# Stepwise changes to a nanobody against an archaeal ArnR1-like protein

The starting design was a nanobody (VHH) modelled against a mostly helical face of its target, an archaeal ArnR1-like winged helix-turn-helix domain-containing protein. All structures and outcomes described here were computed, and none was confirmed by experiment.

Target sequence: MGIMGDILNVTADGGREGIIVSAISRKANLSHYAVLDKCEKLVEAGLVESVKNDRNRVFQITEKGLQFFQEFKRFQGLVESMNLRY

Starting nanobody: QLQLVESGGGLVQPGGSLRLSCEASGFTVSKFNNYWYRQAPGKQRELVAFIMLLDMIGYADSVKGRFTISRDNAKNTVYLQMNSLRPEDTAIYYCVTKEITDTGSTEYWGKGTPVTVSS

Predicted structure:
């Protein structure tokens, strides 16, 4: 699933309330700066929105982002080797 | 008008190479998800490779390591480089572009370009 897929997965799990950078960093195992860099690219592509809430910057997946992520997961599953159990 | 025109197919010997091109008009390929499908006679269409937004790429297991998908935004063209071709790669190859929106998706298909791998 690569770095972008991991961030999309974590952001989708944040739902309508969104997720802050520190939580993304922790859940995706990425530095704070890497999360900010990748999230800005996702915002530019229209897959995620950045919203301020009090003193926090919250990232929320857009409806386009949800549809895109579902498409990516479907096709990733189609192309991956499915022998994931021993 | 939205159009996809494939080219680069042909007859090639096993082990050979071909480069398929899919030139888009009426839209910008970098803003959509792009796919190559193929269909052999008597078989269902199958996904071969995709390149999505932010260059998120994937390949079918049967072509991994042999095929490479890429995109040239300046030429508004998607490519499929096919190396080490095998007879089982014989099929009509289709370029597909998919726009994902809040309400669903719309697919656009090229006419296809035939590839034959045979002695």
């Amino acid at each position: 699933m690569g770095i972008m897929g991991d961030i999309l997965n974590v952001t989708a799990d944040g739902g309508r309330e969104g997720i802050i950078v520190s939580a993304i960093s922790r859940k995706a195992n990425l530095s704070h700066y890497a999360v900010l860099d990748k999230c800005e690219k996702l915002v530019e592509a229209g897959l995620v929105e950045s919203v301020k809430n009090d003193r926090n910057r919250v990232f929320q997946i857009t409806e386009k982002g949800l549809q895109f992520f579902q498409e990516f997961k479907r096709f990733q599953g189609l192309v991956e080797s499915m022998n994931l159990r021993y | 008008q939205l159009q996809l025109v494939e080219s680069g197919g042909g007859l090639v010997q096993p082990g050979g190479s071909l480069r398929l091109s899919c030139e888009a008009s009426g839209f910008t390929v970098s803003k959509f998800n792009n796919y190559w499908y193929r269909q052999a006679p008597g078989k269902q269409r199958e996904l071969v490779a995709f390149i999505m937004l932010l260059d998120m790429i994937g390949y079918a297991d049967s072509v991994k390591g042999r095929f490479t998908i890429s995109r040239d935004n300046a030429k508004n063209t998607v490519y499929l480089q096919m190396n080490s071709l095998r007879p089982e790669d014989t099929a009509i190859y289709y370029c597909v572009t998919k726009e994902i929106t809040d309400t669903g998706s719309t697919e656009y298909w090229g006419k296809g370009t035939p590839v034959t791998v045979s002695s």

Numbering is sequential along each chain, without an antibody scheme. The binder's CDR2 covered a hydrophobic patch: Phe50, Met52, Leu53 and Met56 shared target Phe68, Phe72 and Phe75 between them, while Leu54 lay against target Met4, Lys41, Leu42 and Ala45. From CDR1, Asn33 touched target Phe68, and Tyr35 hydrogen-bonded to target Glu71 and joined framework Leu47 on target Phe75. In CDR3, Lys98 formed a salt bridge with target Glu71, Ile100 rested on target Gln67, and Asp102 reached target Glu63 and Lys64.

Each trial changed the binder, starting from the best design so far, called the parent.

1. Lys98 to Tyr, in CDR3, was predicted to be damaging. The tyrosine reached target Phe75 and removed a like-charge approach to target Arg74, but gave up the salt bridge with target Glu71. Binder Met52 also lost its contact with Phe75. The charge pair was probably worth more than the new aromatic contact.

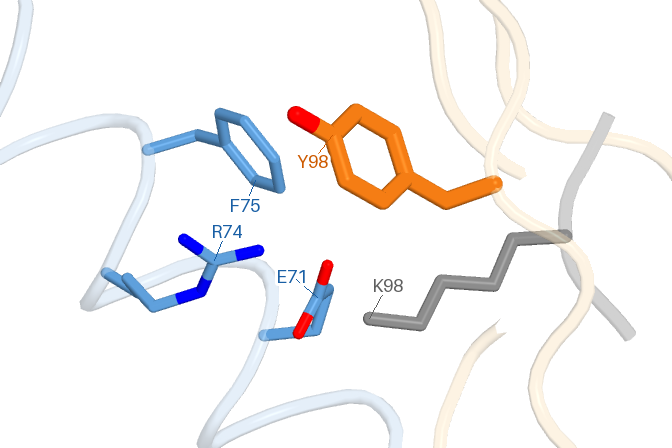
Lys98 to Tyr, with the old side chain in gray, the new one in orange, and target Glu71, Arg74 and Phe75 in blue. These views use one predicted model apiece and draw its polar contacts as dashes; the description keeps to bonds found in a majority of the models.

2. Tyr59 to Phe, in CDR2, was predicted to be tolerated, with no real gain, so the parent stayed. The tyrosine had only grazed target Val79, and the phenylalanine just brushed target Leu78, Val79 and Met82. At this fringe position the hydroxyl apparently mattered little.

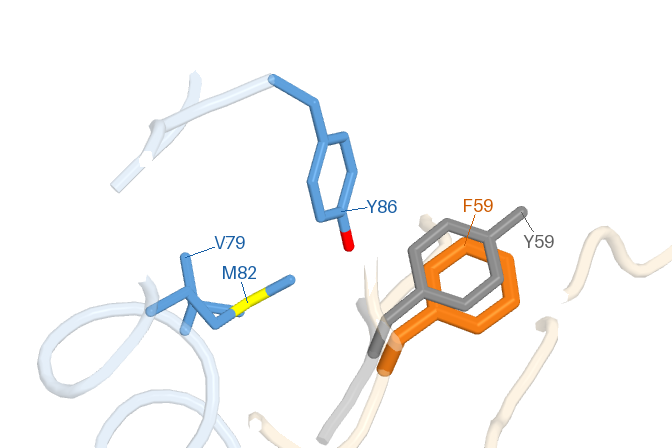
Tyr59 to Phe, with target Val79, Met82 and Tyr86.

3. With Asn33 to Asp, in CDR1, computed binding went down. The asparagine had rested on target Phe68, but the variant could not be placed reliably. A negative charge beside that ring and near target Glu71 would plausibly be costly.

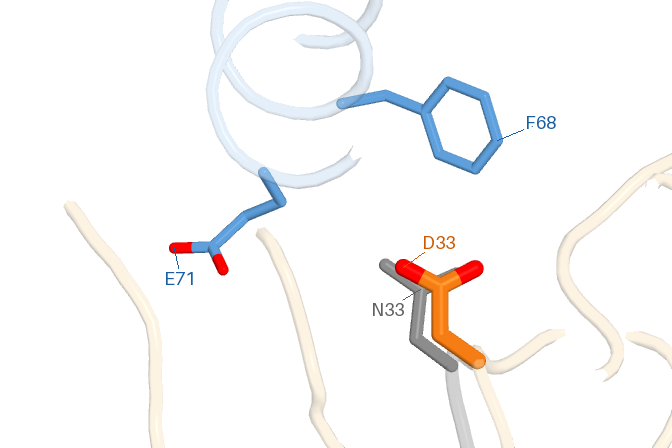
Asn33 to Asp, with target Phe68 and Glu71.

4. Phe50 to Tyr, Leu53 to Met and Met56 to Trp, all in CDR2, together underperformed in silico. The original side chains had covered target Met4, Phe68, Phe72 and Phe75, and no dependable arrangement emerged for their replacements. Added bulk may have crowded the patch, though no single change can be blamed.

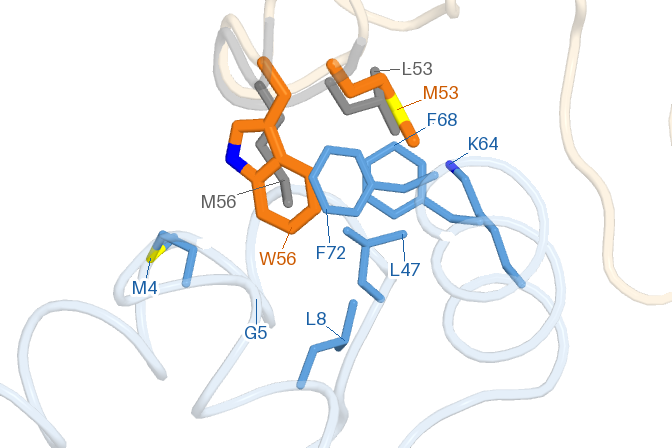
Met56 to Trp and Leu53 to Met, with target Met4, Leu8, Leu47, Phe68 and Phe72 among the residues drawn.

5. Leu53 to Tyr was disfavored by the calculation. The ring kept the leucine's contact with target Phe68 and added target Ala45, but binder Met52 came away from target Phe75. Fitting the larger residue may have disturbed its neighbor's packing.

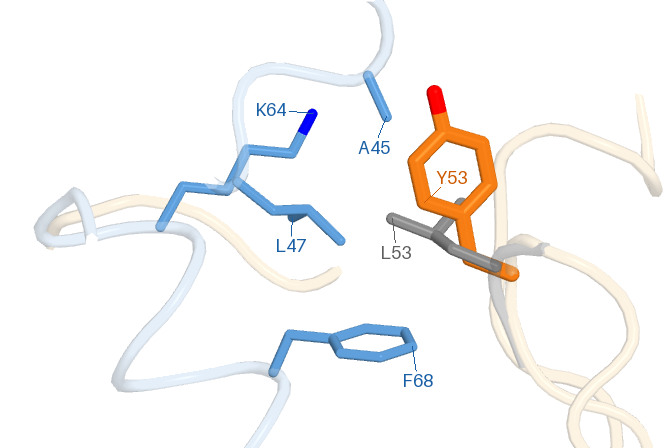
Leu53 to Tyr, with target Ala45, Leu47, Lys64 and Phe68.

6. Leu54 to Ile in CDR2, paired with Thr101 to Gln in CDR3, sent computed binding down. The isoleucine retained target Met4 but lost target Lys41, Leu42 and Ala45, while either residue at 101 merely skimmed target Lys64 and Gln67. A poorer fit at 54 is possible, but the changes were not separated.

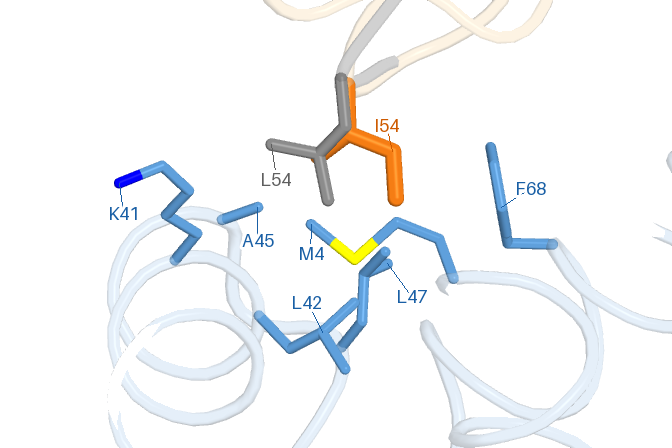
Leu54 to Ile, with target Met4, Lys41, Leu42, Ala45, Leu47 and Phe68.

7. Asn33 to Tyr was predicted to be damaging. Whether the contact with target Phe68 survived is unknown, because the binder's placement became uncertain. With aspartate also losing, this site seemed to suit a small, neutral side chain.

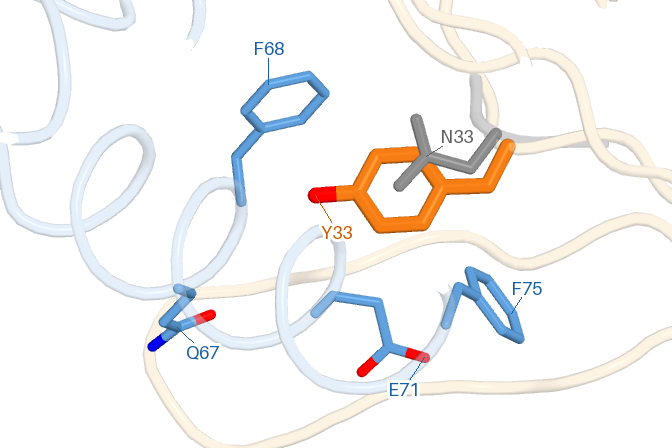
Asn33 to Tyr, with target Gln67, Phe68, Glu71 and Phe75.

8. After Ile100 to Trp, in CDR3, computed binding went down sharply. The isoleucine had leaned on target Gln67, whereas the tryptophan variant gave no trustworthy complex. The indole may have been too large for this stretch of the loop.

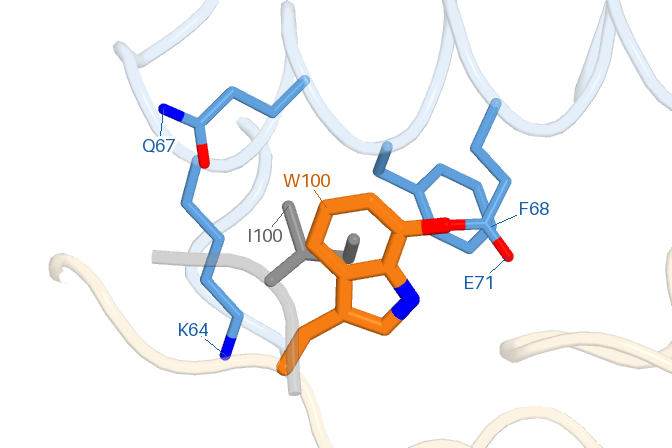
Ile100 to Trp, with target Lys64, Gln67, Phe68 and Glu71.

9. Leu54 to Val was favored by the calculation and gave a new parent. The valine held target Met4 and Leu42 while releasing target Lys41 and Ala45, so the contacts alone do not explain the gain. Since isoleucine is also beta-branched and lost in its paired trial, valine's smaller size may have mattered more than its branching.

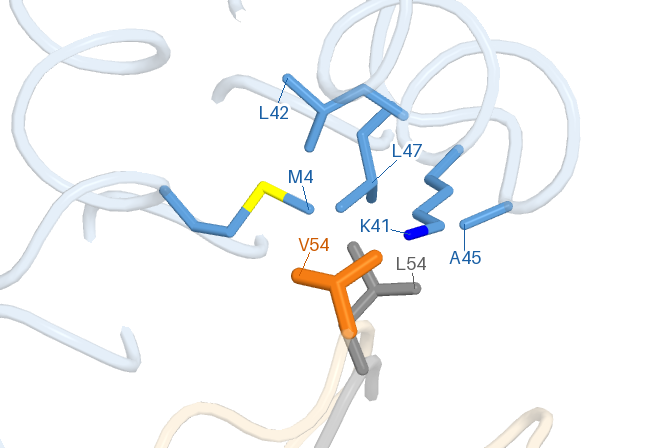
Leu54 to Val, with target Met4, Lys41, Leu42, Ala45 and Leu47.

10. Tyr35 to Ser, Met52 to Phe and Thr101 to Gly, one in each CDR, outperformed the parent in silico and were carried forward. The serine gave up the hydrogen bond to target Glu71 and scarcely reached target Phe75. Phe52 met the same target residues as the methionine (Phe68, Glu71, Phe72 and Phe75), and position 101 stayed peripheral. Binder Phe50 gained target Gln76 and Val79, while CDR3 shed some packing on target Glu63, Gln67 and Glu71. A ring among the target's phenylalanines, with less bulk nearby, may have seated CDR2 better, but the credit belongs to the set.

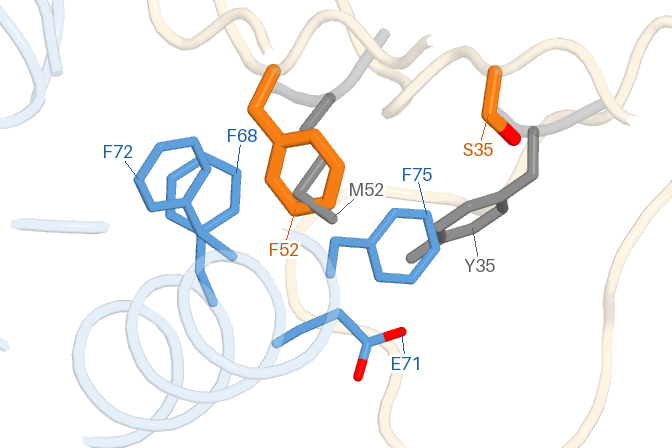
Met52 to Phe and Tyr35 to Ser, with target Phe68, Glu71, Phe72 and Phe75.

11. Ser35 to Ile, Phe50 to Met and Ile100 to Trp were together strongly disfavored by the calculation. Ile35 settled on target Phe75, and Trp100 added target Lys64 to that position's contact with target Phe68. However, Met50 fell short of target Val79, and binder Leu47 lost target Leu78. Tryptophan at 100 is a suspect, having done so poorly alone, though the thinner packing elsewhere may have contributed.

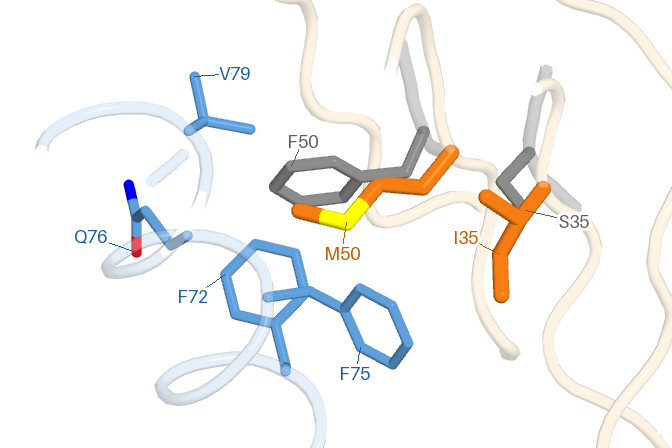
Phe50 to Met and Ser35 to Ile, with target Phe72, Phe75, Gln76 and Val79.

12. Met56 to Tyr with Gly101 to Asp was predicted to be severely damaging. The methionine had nestled among target Met4, Gly5, Leu8, Phe68 and Phe72, and the glycine had lightly touched target Lys64 and Gln67. The variant had no well-defined position on the target. As with tryptophan in trial 4, a rigid ring may not fit where a flexible chain did, although neither trial isolated position 56.

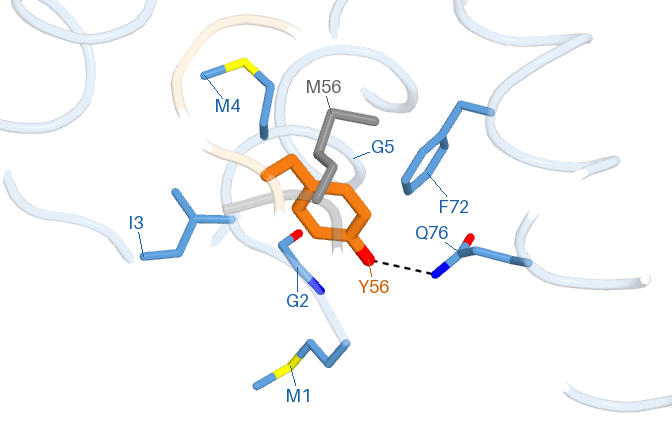
Met56 to Tyr, with target Met1 through Gly5, Phe72 and Gln76.

13. With Phe32 to Asn in CDR1 and Ile57 to Met in CDR2, computed binding went up, and both changes entered the parent. Neither residue at 32 made a lasting target contact, and both residues at 57 only grazed target Phe72. The contacts leave this gain unexplained.

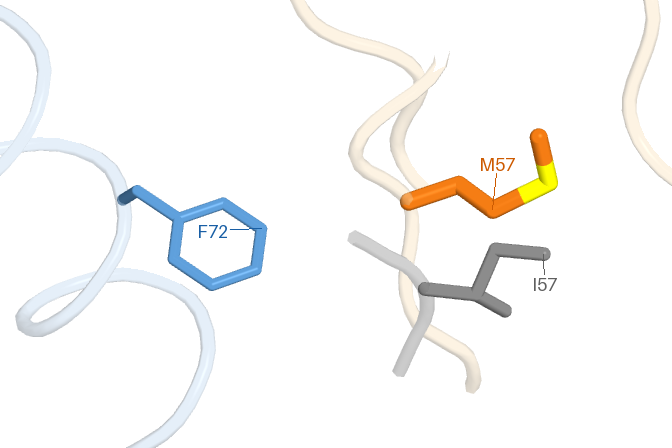
Ile57 to Met, with target Phe72.

14. Asn32 to Arg, Phe52 to Met and Met57 to Ile underperformed in silico. Position 32 still had no steady partner, 57 lost its faint touch on target Phe72, and Met52 kept the ring's neighbors. Binder Phe50 lost target Gln76, a contact gained in trial 10. This fits a preference for phenylalanine at 52 without proving it.

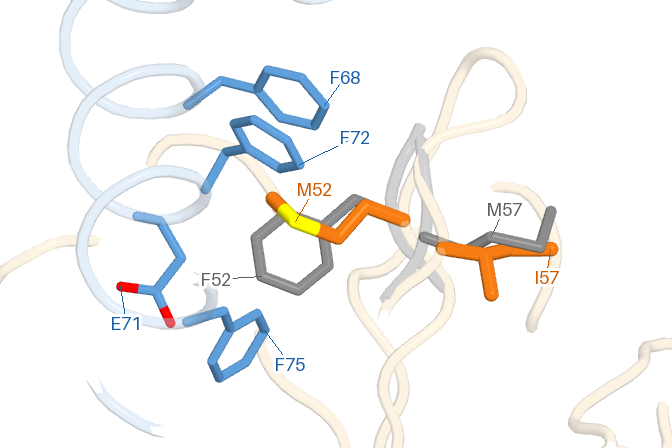
Phe52 to Met and Met57 to Ile, with target Phe68, Glu71, Phe72 and Phe75.

15. Ser35 to Tyr, Phe52 to Met and Gly101 to Thr, the reverse of trial 10, drove computed binding far down. Tyr35 recovered its hydrogen bond to target Glu71 and its contact with target Phe75, while binder Ile100 shifted from target Lys64 and Phe68 to target Gln67. The restored hydrogen bond evidently did not compensate for losing the Ser35, Phe52 and Gly101 combination.

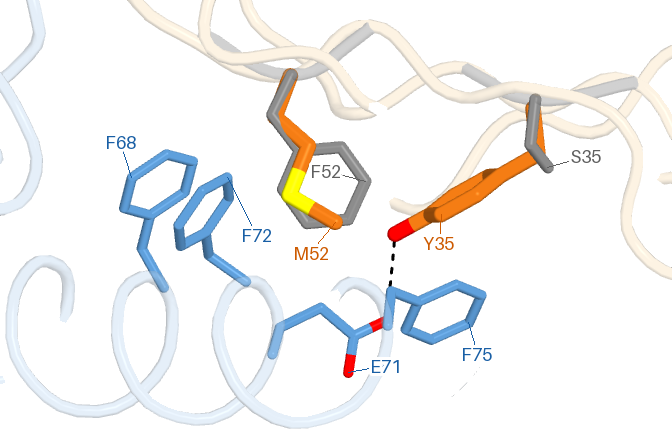
Phe52 to Met and Ser35 to Tyr, with target Phe68, Glu71, Phe72 and Phe75.

16. Ile100 to Ala was predicted to be advantageous and was kept. The alanine hardly reached target Lys64 and Phe68, where the isoleucine had packed. In exchange, binder Thr103 formed backbone and side-chain hydrogen bonds to target Gln67, and binder Lys98 packed against target Glu71. Trimming the side chain probably let CDR3 settle better, consistent with the poor showing of tryptophan here.

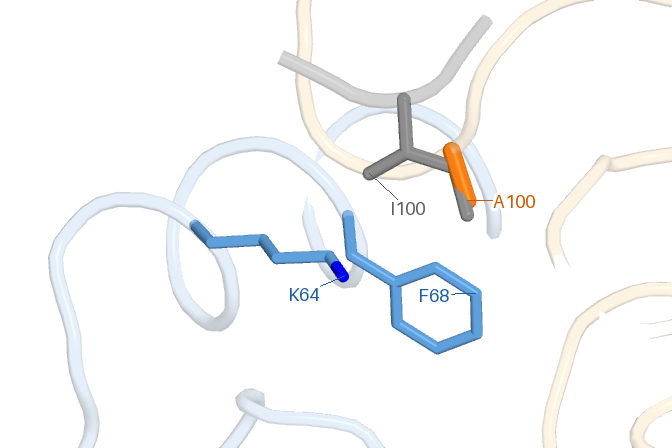
Ile100 to Ala, with target Lys64 and Phe68.

17. Lys98 to Tyr, made on this later parent, was disfavored by the calculation. It again traded the salt bridge with target Glu71 for contact with target Phe75. Binder Asn33 also left target Phe68, binder Leu53 left target Leu47, and binder Thr103 lost its backbone hydrogen bond to target Gln67. The lysine may therefore help position the surrounding loops.

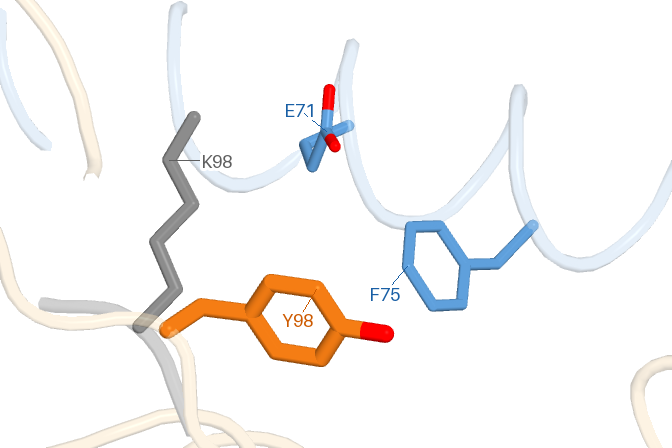
Lys98 to Tyr, with target Glu71 and Phe75.

The best design came from trial 16 and far outperformed the start in silico, with a confidently predicted interface. It carried Phe32 to Asn, Tyr35 to Ser, Met52 to Phe, Leu54 to Val, Ile57 to Met, Ile100 to Ala and Thr101 to Gly.

Final nanobody: QLQLVESGGGLVQPGGSLRLSCEASGFTVSKNNNSWYRQAPGKQRELVAFIFLVDMMGYADSVKGRFTISRDNAKNTVYLQMNSLRPEDTAIYYCVTKEAGDTGSTEYWGKGTPVTVSS

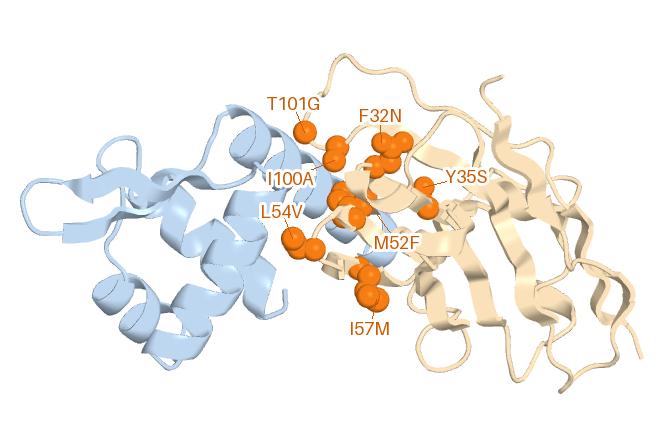
The whole final complex, with the target in pale blue, the binder in pale orange, and side chains that differ from the start as orange spheres.

Against this target, the predictions favor a close-fitting hydrophobic cover for its Phe68, Phe72 and Phe75. Binder Phe50 and Phe52 supply the rings, framework Leu47 extends the cover to target Leu78 and Val79, and binder Leu53 meets target Leu47 and Phe68. Toward target Met4, a compact Val54 and a flexible Met56 are preferred. Along the polar edge, the predictions favor a positive Lys98 and a neutral Asn33 engaging target Glu71, with a small residue at binder position 100 and Thr103 hydrogen-bonding to target Gln67. Small residues at binder positions 35 and 101 are favored as a set with Phe52.

In the binder, the predictions argue against tyrosine at 33, 53 or 98, aspartate at 33, and especially tryptophan at 100. Large rings at 56 also look unfavorable, although they were only tried alongside other changes.